Biochemist: How does a small protein grip a site that mixes acidic side chains, greasy patches and exposed backbone? The target is a DUF192 domain-containing protein from Acidobacteriota, and its partner is a 63-residue minibinder.

Target: MIPFLLAVVLAGQAATPTCVLPDNTVVSLELAVTDEQKAVGLMFRDVLPPNHGMLFLFDREDYLPFWMKNTLIPLDFIWLDASGTVVDVKASVPPCKLDPCPSYKPSRPARAVLELAAGQAAAHGVKPGVRLTFTAVPGYPVAGEGRR

Starting binder: GSYSDPAEVRKVMRKKLRELGLTEEEIEELEERLSDDEFFDAFVEALKNPNYARYVLAYLRSQ

A model of the two together, with the target as the first chain:
Amino acid sequence: MIPFLLAVVLAGQAATPTCVLPDNTVVSLELAVTDEQKAVGLMFRDVLPPNHGMLFLFDREDYLPFWMKNTLIPLDFIWLDASGTVVDVKASVPPCKLDPCPSYKPSRPARAVLELAAGQAAAHGVKPGVRLTFTAVPGYPVAGEGRR
Amino acid sequence: GSYSDPAEVRKVMRKKLRELGLTEEEIEELEERLSDDEFFDAFVEALKNPNYARYVLAYLRSQ
């Protein structure tokens, strides 16, 4: 009786989305899934702690342009394919408060974009060709794409 | 940072302004009278203050 009720209560907790970097550093993720979440991104944030990031999820691979409009802190942009493999990195992208803001595109199509505090990609060995591991990220990496 | 595809961002902006209660005519007036950058900035302010877009319309109409 009691053990059964306890198991039901504990089973109701949701896992936090995470990414494991090449040096085994664990990054806690905010997910941007809706179009509004992706358009707003990390605008107006005063700080992005180390080992925290935002993962932007898309439903198709494409050249995903990103900018720093209304972004107050410098960031690393990391474009990822459907398998979680790094396609491209733009390191230490500066804040932009004066229009027009530059738009940055990857060298190849991507399925997701990870934003980290500036310098974290280099500090943790994140570079093109490296595969990142994700936990509790619904629908990503894409099934069959990440099983090589 | 944030996703910056112009067509997709414009769709997001228009959808949000409709959710805040602006009519299609009001949204079209904002789009026609503001530059793309000004329209985006109005959308961003409207996220913080739901009445901001109507304040901008009133200002434009007073000119």

Structural biologist: The binder offers its N-terminal loop to that backbone, and its first and third helices to the surrounding surface. All structures and outcomes here are computed, not measured. Each design builds on the best design so far, and only improvements carry forward.

Biochemist: What is your verdict on Ser4→Asn/Val12→Ala?

Structural biologist: Favourable; predicted binding goes up, and both mutations stay. In the loop, Asn4 trades serine's side-chain hydrogen bonds to the target backbone for packing against target Pro65, while still bonding to target Ser103. In the first helix, Ala12 lets go of target Glu36, and binder Lys16 now rests against it. The smaller residue may let the helix settle, but neither mutation is tested alone.

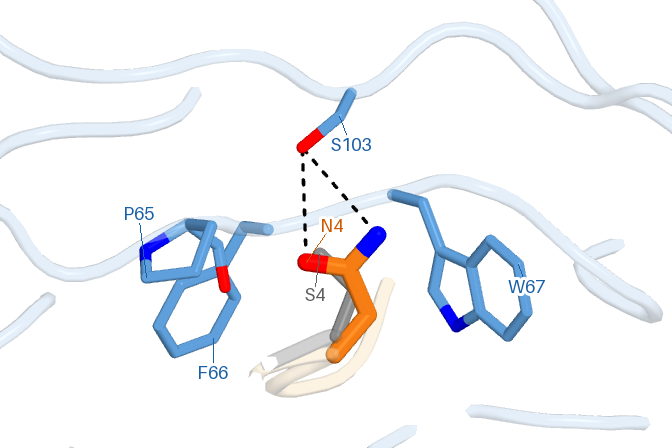
Ser4→Asn, with the old side chain gray, the new one orange, and target Pro65, Phe66, Trp67 and Ser103 blue. These views use one predicted model apiece and draw its polar contacts as dashes; some don't hold up in repeat predictions, and the text doesn't count them.

Biochemist: What does Ala12→Leu/Glu19→Leu/Leu47→Ala do to binding?

Structural biologist: It is predicted to become far weaker, with no reliable placement of the binder. Ala12 sits against target Asp35, where leucine may be too bulky. Removing Glu19's charge near target Glu36 brings no rescue, and Leu47 only grazes the target to begin with.

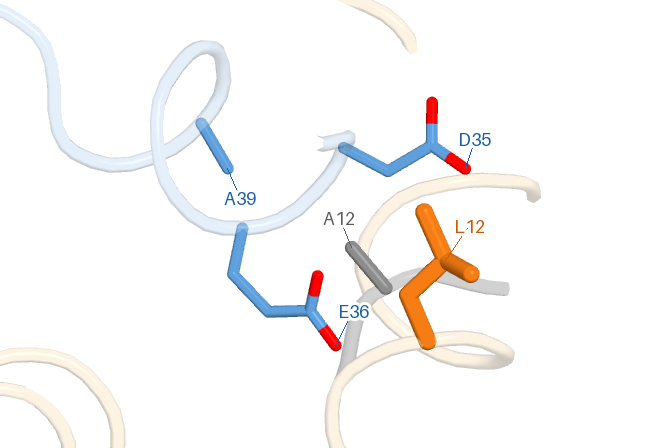
Ala12→Leu beside target Asp35, Glu36 and Ala39.

Biochemist: Would Asn4→Ser/Glu8→Ser/Ala12→Glu/Phe43→Leu be a step backward?

Structural biologist: Yes, predicted binding worsens greatly. The binder shifts, positions 12 and 43 lose their hold on target Asp35 and Val40, and Lys16's salt bridge to target Glu36 breaks. The target's acids plausibly repel Glu12.

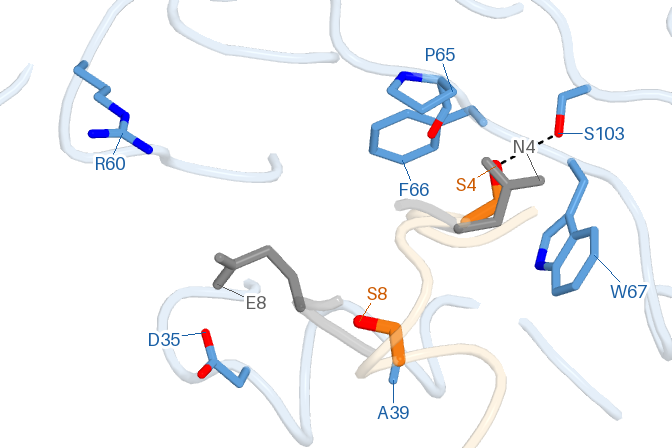
Asn4→Ser/Glu8→Ser with target Asp35, Pro65, Trp67 and Ser103.

Biochemist: How do you judge Asn4→Phe/Ala12→Pro/Lys16→Tyr/Glu19→Asp?

Structural biologist: Very unfavourable; computed binding drops, and no dependable complex forms. Phenylalanine cannot replace Asn4's hydrogen bond to target Ser103, tyrosine cannot make Lys16's salt bridge, and proline may distort the first helix.

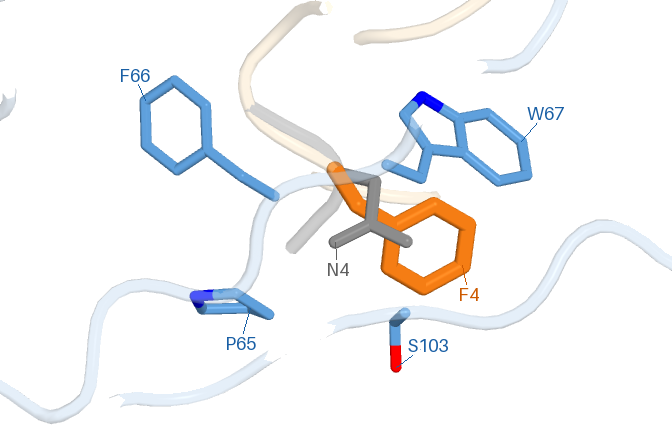
Asn4→Phe beside target Pro65, Phe66, Trp67 and Ser103.

Biochemist: What follows from Gly1→Phe/Phe43→Trp/Val44→Pro?

Structural biologist: Far weaker predicted binding, with the placement uncertain. Gly1's backbone hydrogen-bonds to target Leu42, Thr71 and Glu115, probably leaving no room for a ring. Proline may also disturb the third helix where it meets target Val40 and Phe44.

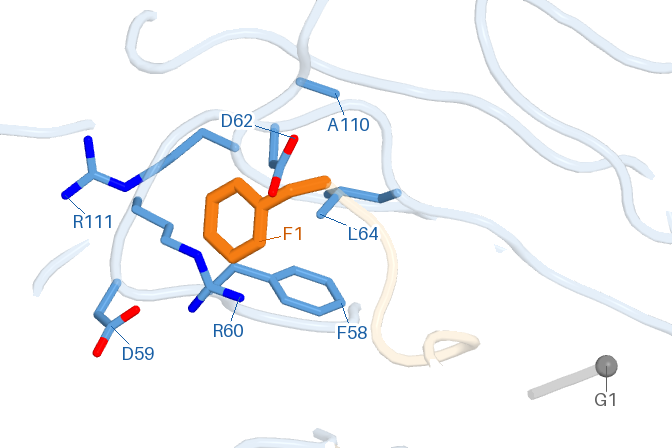
Gly1→Phe laid onto the earlier pose, near target Phe58, Arg60 and Leu64.

Biochemist: Is Gly1→Thr/Ser2→Ile a step backward?

Structural biologist: Yes, a large one in the prediction, which finds no convincing fit. Ser2 nestles against target Ala39 and Val40 and hydrogen-bonds to target Trp67. Branched side chains at these two positions may keep the backbones apart.

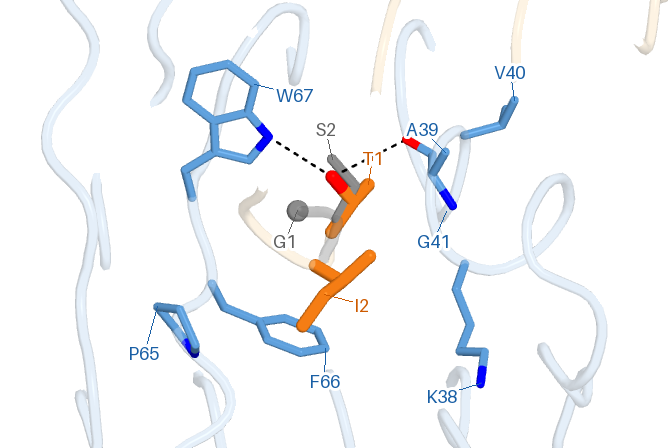
Gly1→Thr/Ser2→Ile with target Ala39, Val40 and Trp67.

Biochemist: Your verdict on Ser2→Tyr/Asn4→Tyr/Val9→Gly?

Structural biologist: Unfavourable; expected binding falls steeply, leaving no trustworthy arrangement. The tyrosines may overcrowd the loop, while glycine removes the side chain with which Val9 touches target Ala39.

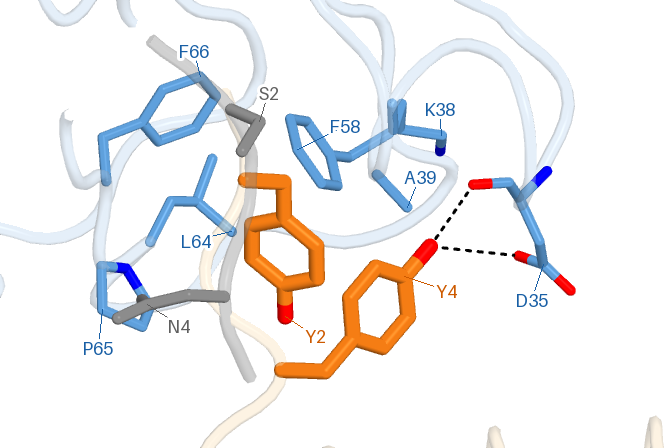
Ser2→Tyr/Asn4→Tyr with target Lys38, Ala39, Pro65 and Phe66.

Biochemist: What consequence does Ser2→Val/Asp5→Phe/Val9→Met/Asp37→His have?

Structural biologist: Modelled binding becomes much weaker, and the binder has no settled position. Branching at position 2 is again suspect, though the other mutations alter residues touching target Pro65, Ala39 and Asp99.

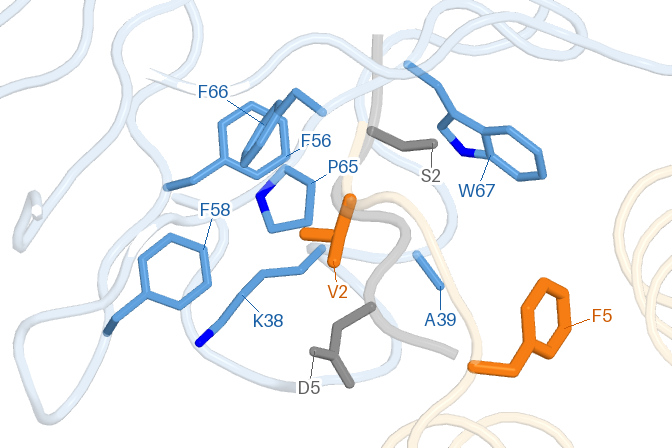
Ser2→Val/Asp5→Phe with target Ala39, Pro65 and Trp67.

Biochemist: Would Glu8→Lys/Lys16→Asn set the binder back?

Structural biologist: Yes, predicted binding worsens sharply, with no credible docking. Reversing Glu8's charge near target Asp35 looks attractive, but asparagine cannot keep Lys16's salt bridge to target Glu36, which may matter more.

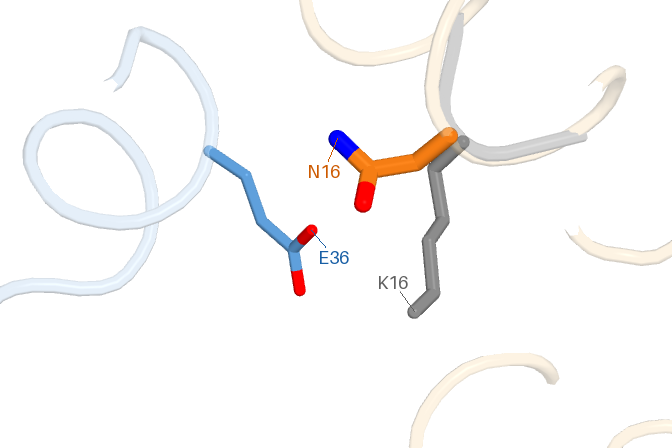
Lys16→Asn laid onto the earlier pose, beside target Glu36.

Biochemist: How do you rate Glu8→Ser/Lys16→Arg/Val44→Leu?

Structural biologist: Very favourable; predicted binding rises greatly, making this the best design so far. Ser8 removes a negative charge beside target Asp35, and Arg16 preserves the bridge to target Glu36. In the third helix, Leu44 reaches target Met43 as well as target Phe44. Less repulsion and fuller hydrophobic packing may both contribute.

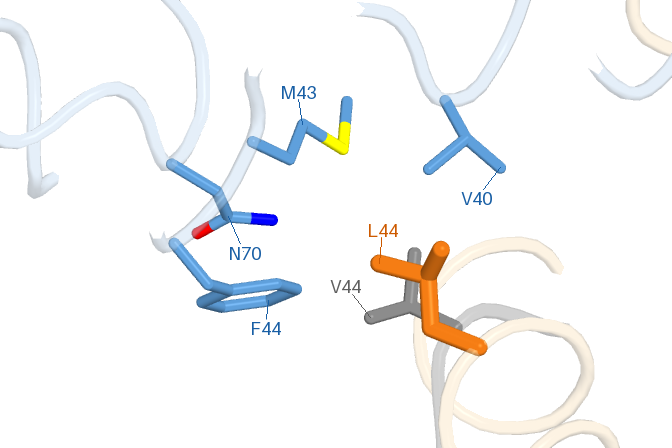
Val44→Leu among target Val40, Met43, Phe44 and Asn70.

Biochemist: What happens with Tyr3→Phe/Arg16→Gln/Leu47→Lys?

Structural biologist: Computed binding becomes far weaker. Phe3 keeps tyrosine's contacts, so these reveal no cost for the missing hydroxyl. Gln16 loses the bridge to target Glu36, and Lys47 makes no lasting contact. The lost bridge is the likeliest visible cause.

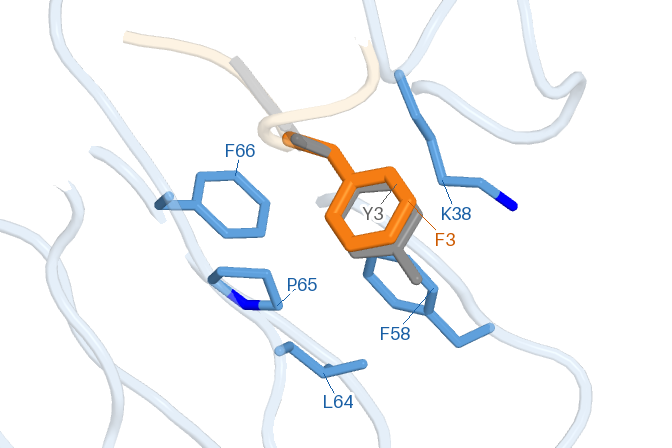
Tyr3→Phe among target Lys38, Phe58, Leu64, Pro65 and Phe66.

Biochemist: Would Ser2→Gly/Lys11→Arg/Met13→Ile/Ala42→Leu be a step backward?

Structural biologist: No, a predicted step forward, and all four carry on. Gly2 gives up serine's side-chain contacts but keeps the backbone bond to target Trp67. Arg11 retains the salt bridge to target Asp35 and adds packing there, while binder Ser8 gains a hydrogen bond to the same acid. Ile13 and Leu42 have no consistent target contact. The closer fit around that acid may explain the gain.

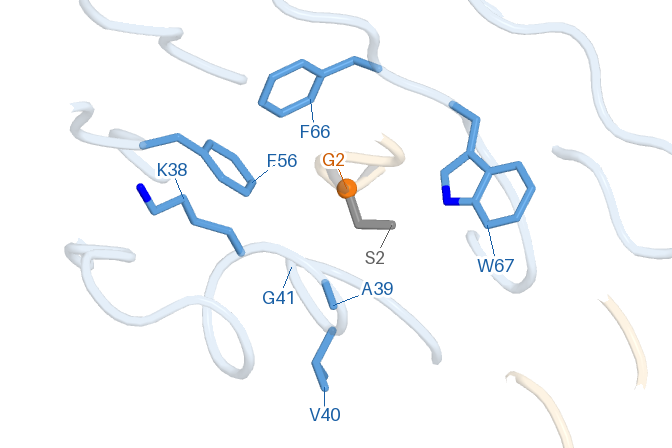
Ser2→Gly with target Ala39, Val40 and Trp67.

Biochemist: What verdict does Ser8→Gly/Arg16→Asp/Leu44→Arg get?

Structural biologist: Unfavourable; modelled binding falls a long way. The binder shifts, losing Ser8's hydrogen bond to target Asp35 and Arg16's bridge to target Glu36. Arg44 leaves target Met43 and lies against target Phe44, near the target's positive Lys97. Both new charges seem mismatched.

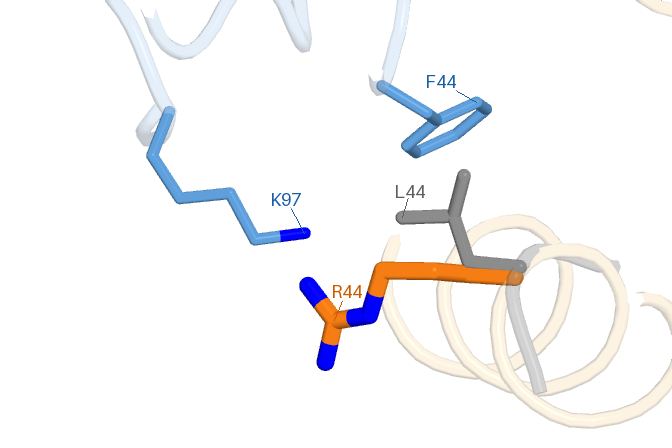
Leu44→Arg near target Phe44 and Lys97, with the old binder laid onto the new pose.

Biochemist: How does Tyr3→Lys/Asn4→Asp/Asp5→Phe affect binding?

Structural biologist: It is expected to weaken greatly, and no clear binding mode emerges. Tyr3's ring lies among target Lys38, Phe58, Leu64, Pro65 and Phe66. That largely hydrophobic pocket probably suits lysine poorly, although both following binder residues change too.

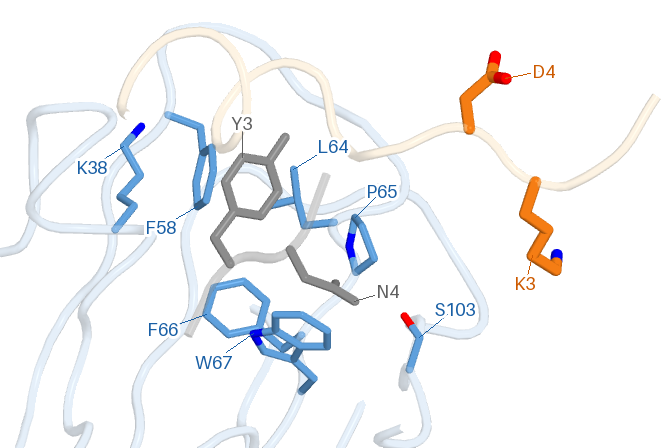
Tyr3→Lys/Asn4→Asp laid onto the earlier pose, with target Phe58, Pro65, Phe66 and Ser103.

Biochemist: Does Tyr3→Trp/Asp41→His lose ground?

Structural biologist: Yes, predicted binding is much worse. Trp3 keeps the backbone bond to target Lys38 but loses target Leu64 and Pro65, touching target Asp35 instead. His41 gives up the salt bridge to target Lys69. Either loss could be responsible.

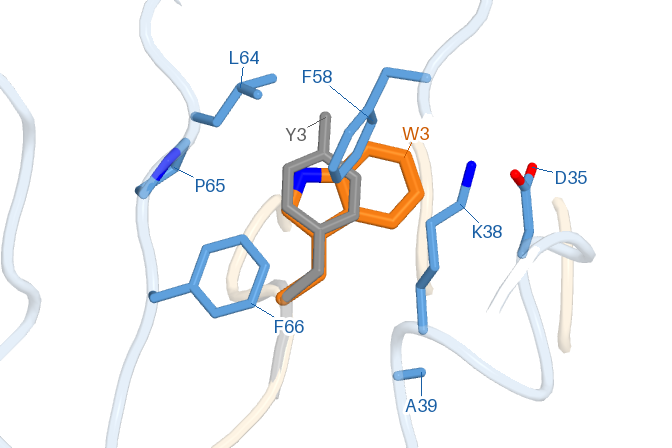
Tyr3→Trp with target Asp35, Lys38, Phe58, Leu64 and Pro65.

Biochemist: And your verdict on Asn4→Met/Ala12→Lys/Asp37→Asn/Phe43→Lys?

Structural biologist: Strongly unfavourable; computed binding goes down. The lysines gain bridges to target Asp35 and Glu36, and Asn37 hydrogen-bonds to target Asp99. However, Met4 loses the hydrogen bonds to target Phe66 and Ser103, and Phe43's packing on target Val40 disappears. Extra charge pairs apparently cannot make up for the lost fit.

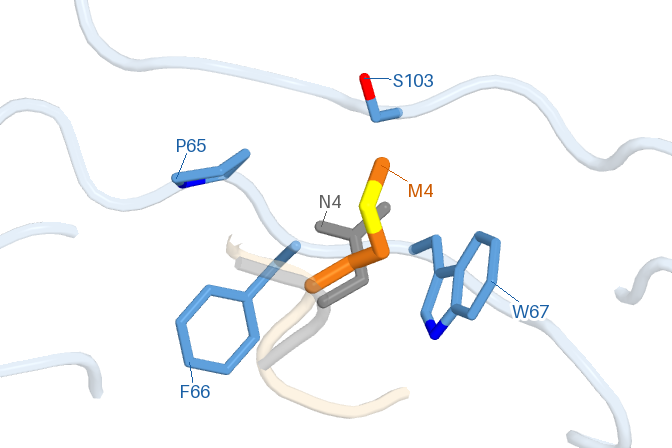
Asn4→Met beside target Pro65, Phe66, Trp67 and Ser103.

Biochemist: What is the consequence of Gly2→Val/Arg11→His/Ala12→Phe?

Structural biologist: Much weaker predicted binding, without a well-defined complex. Valine may crowd the backbone pairing with target Trp67. Histidine, mostly neutral, is a poor substitute for arginine at target Asp35, and phenylalanine may not fit Ala12's space.

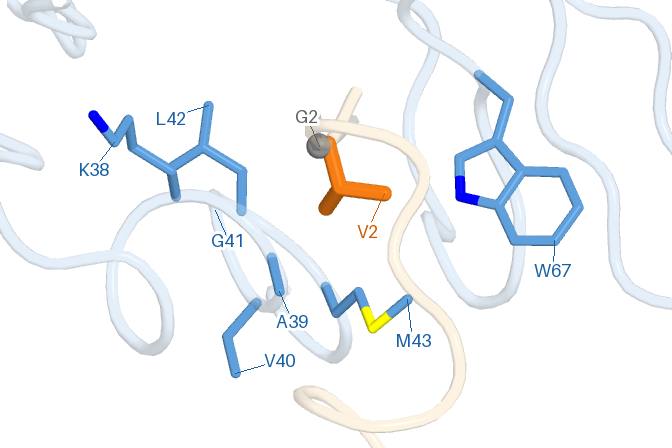
Gly2→Val with target Ala39, Val40, Gly41 and Trp67.

Biochemist: Would Gly2→Met/Ser8→Gly/Asp41→Asn/Leu47→Asp be a setback?

Structural biologist: Yes, expected binding worsens greatly, and the binder's position is unresolved. Methionine adds bulk to the loop, the side chains bonding to target Asp35 and Lys69 are replaced, and Asp47 may bring an acid near target Glu36. Their effects cannot be separated.

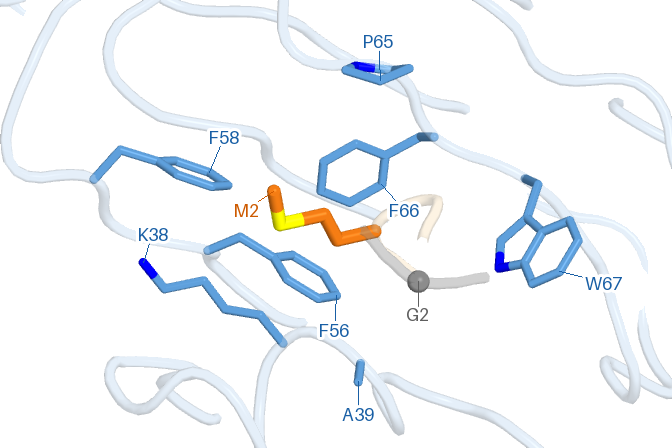
Gly2→Met with target Lys38, Ala39, Phe66 and Trp67.

Biochemist: Which design is best overall?

Structural biologist: The one carrying Ser2→Gly/Ser4→Asn/Glu8→Ser/Lys11→Arg/Val12→Ala/Met13→Ile/Lys16→Arg/Ala42→Leu/Val44→Leu. It is predicted to bind far better than the start, with a confidently modelled interface.

Final binder: GGYNDPASVRRAIRKRLRELGLTEEEIEELEERLSDDEFFDLFLEALKNPNYARYVLAYLRSQ

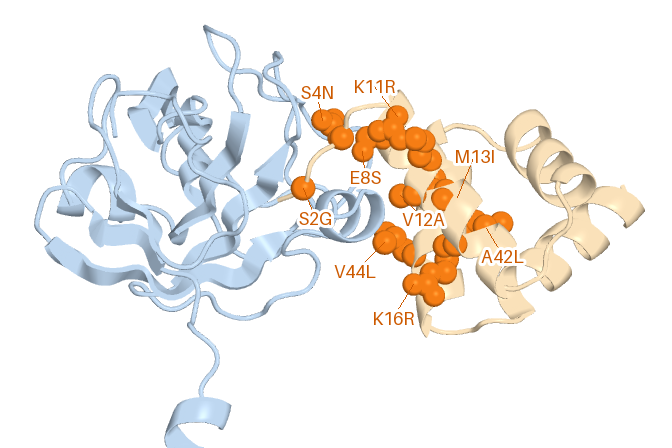
The final complex, with the target pale blue, the binder pale orange, and side chains that differ from the start as orange spheres.

Biochemist: So what does this target want from a binder?

Structural biologist: The mutations come in groups, so single-position preferences are inferences. In the binder's loop, the predictions favour Gly1 and glycine or serine at position 2 for close backbone pairing, Tyr3 for the hydrophobic pocket, and a small hydrogen-bonding residue such as Asn4.

Facing target Asp35 and Glu36, they favour neutral Ser8, small Ala12 and positive residues at 11 and 16. In the third helix, they favour hydrophobic Phe40, Phe43 and Leu44 over target Val40, Met43 and Trp67, with binder Asp41 pairing with target Lys69.

They disfavour bulky or branched residues at the binder's first two positions, large residues at 12, prolines in its helices, loss of the positive charge at 16, and charges in place of its hydrophobic contacts.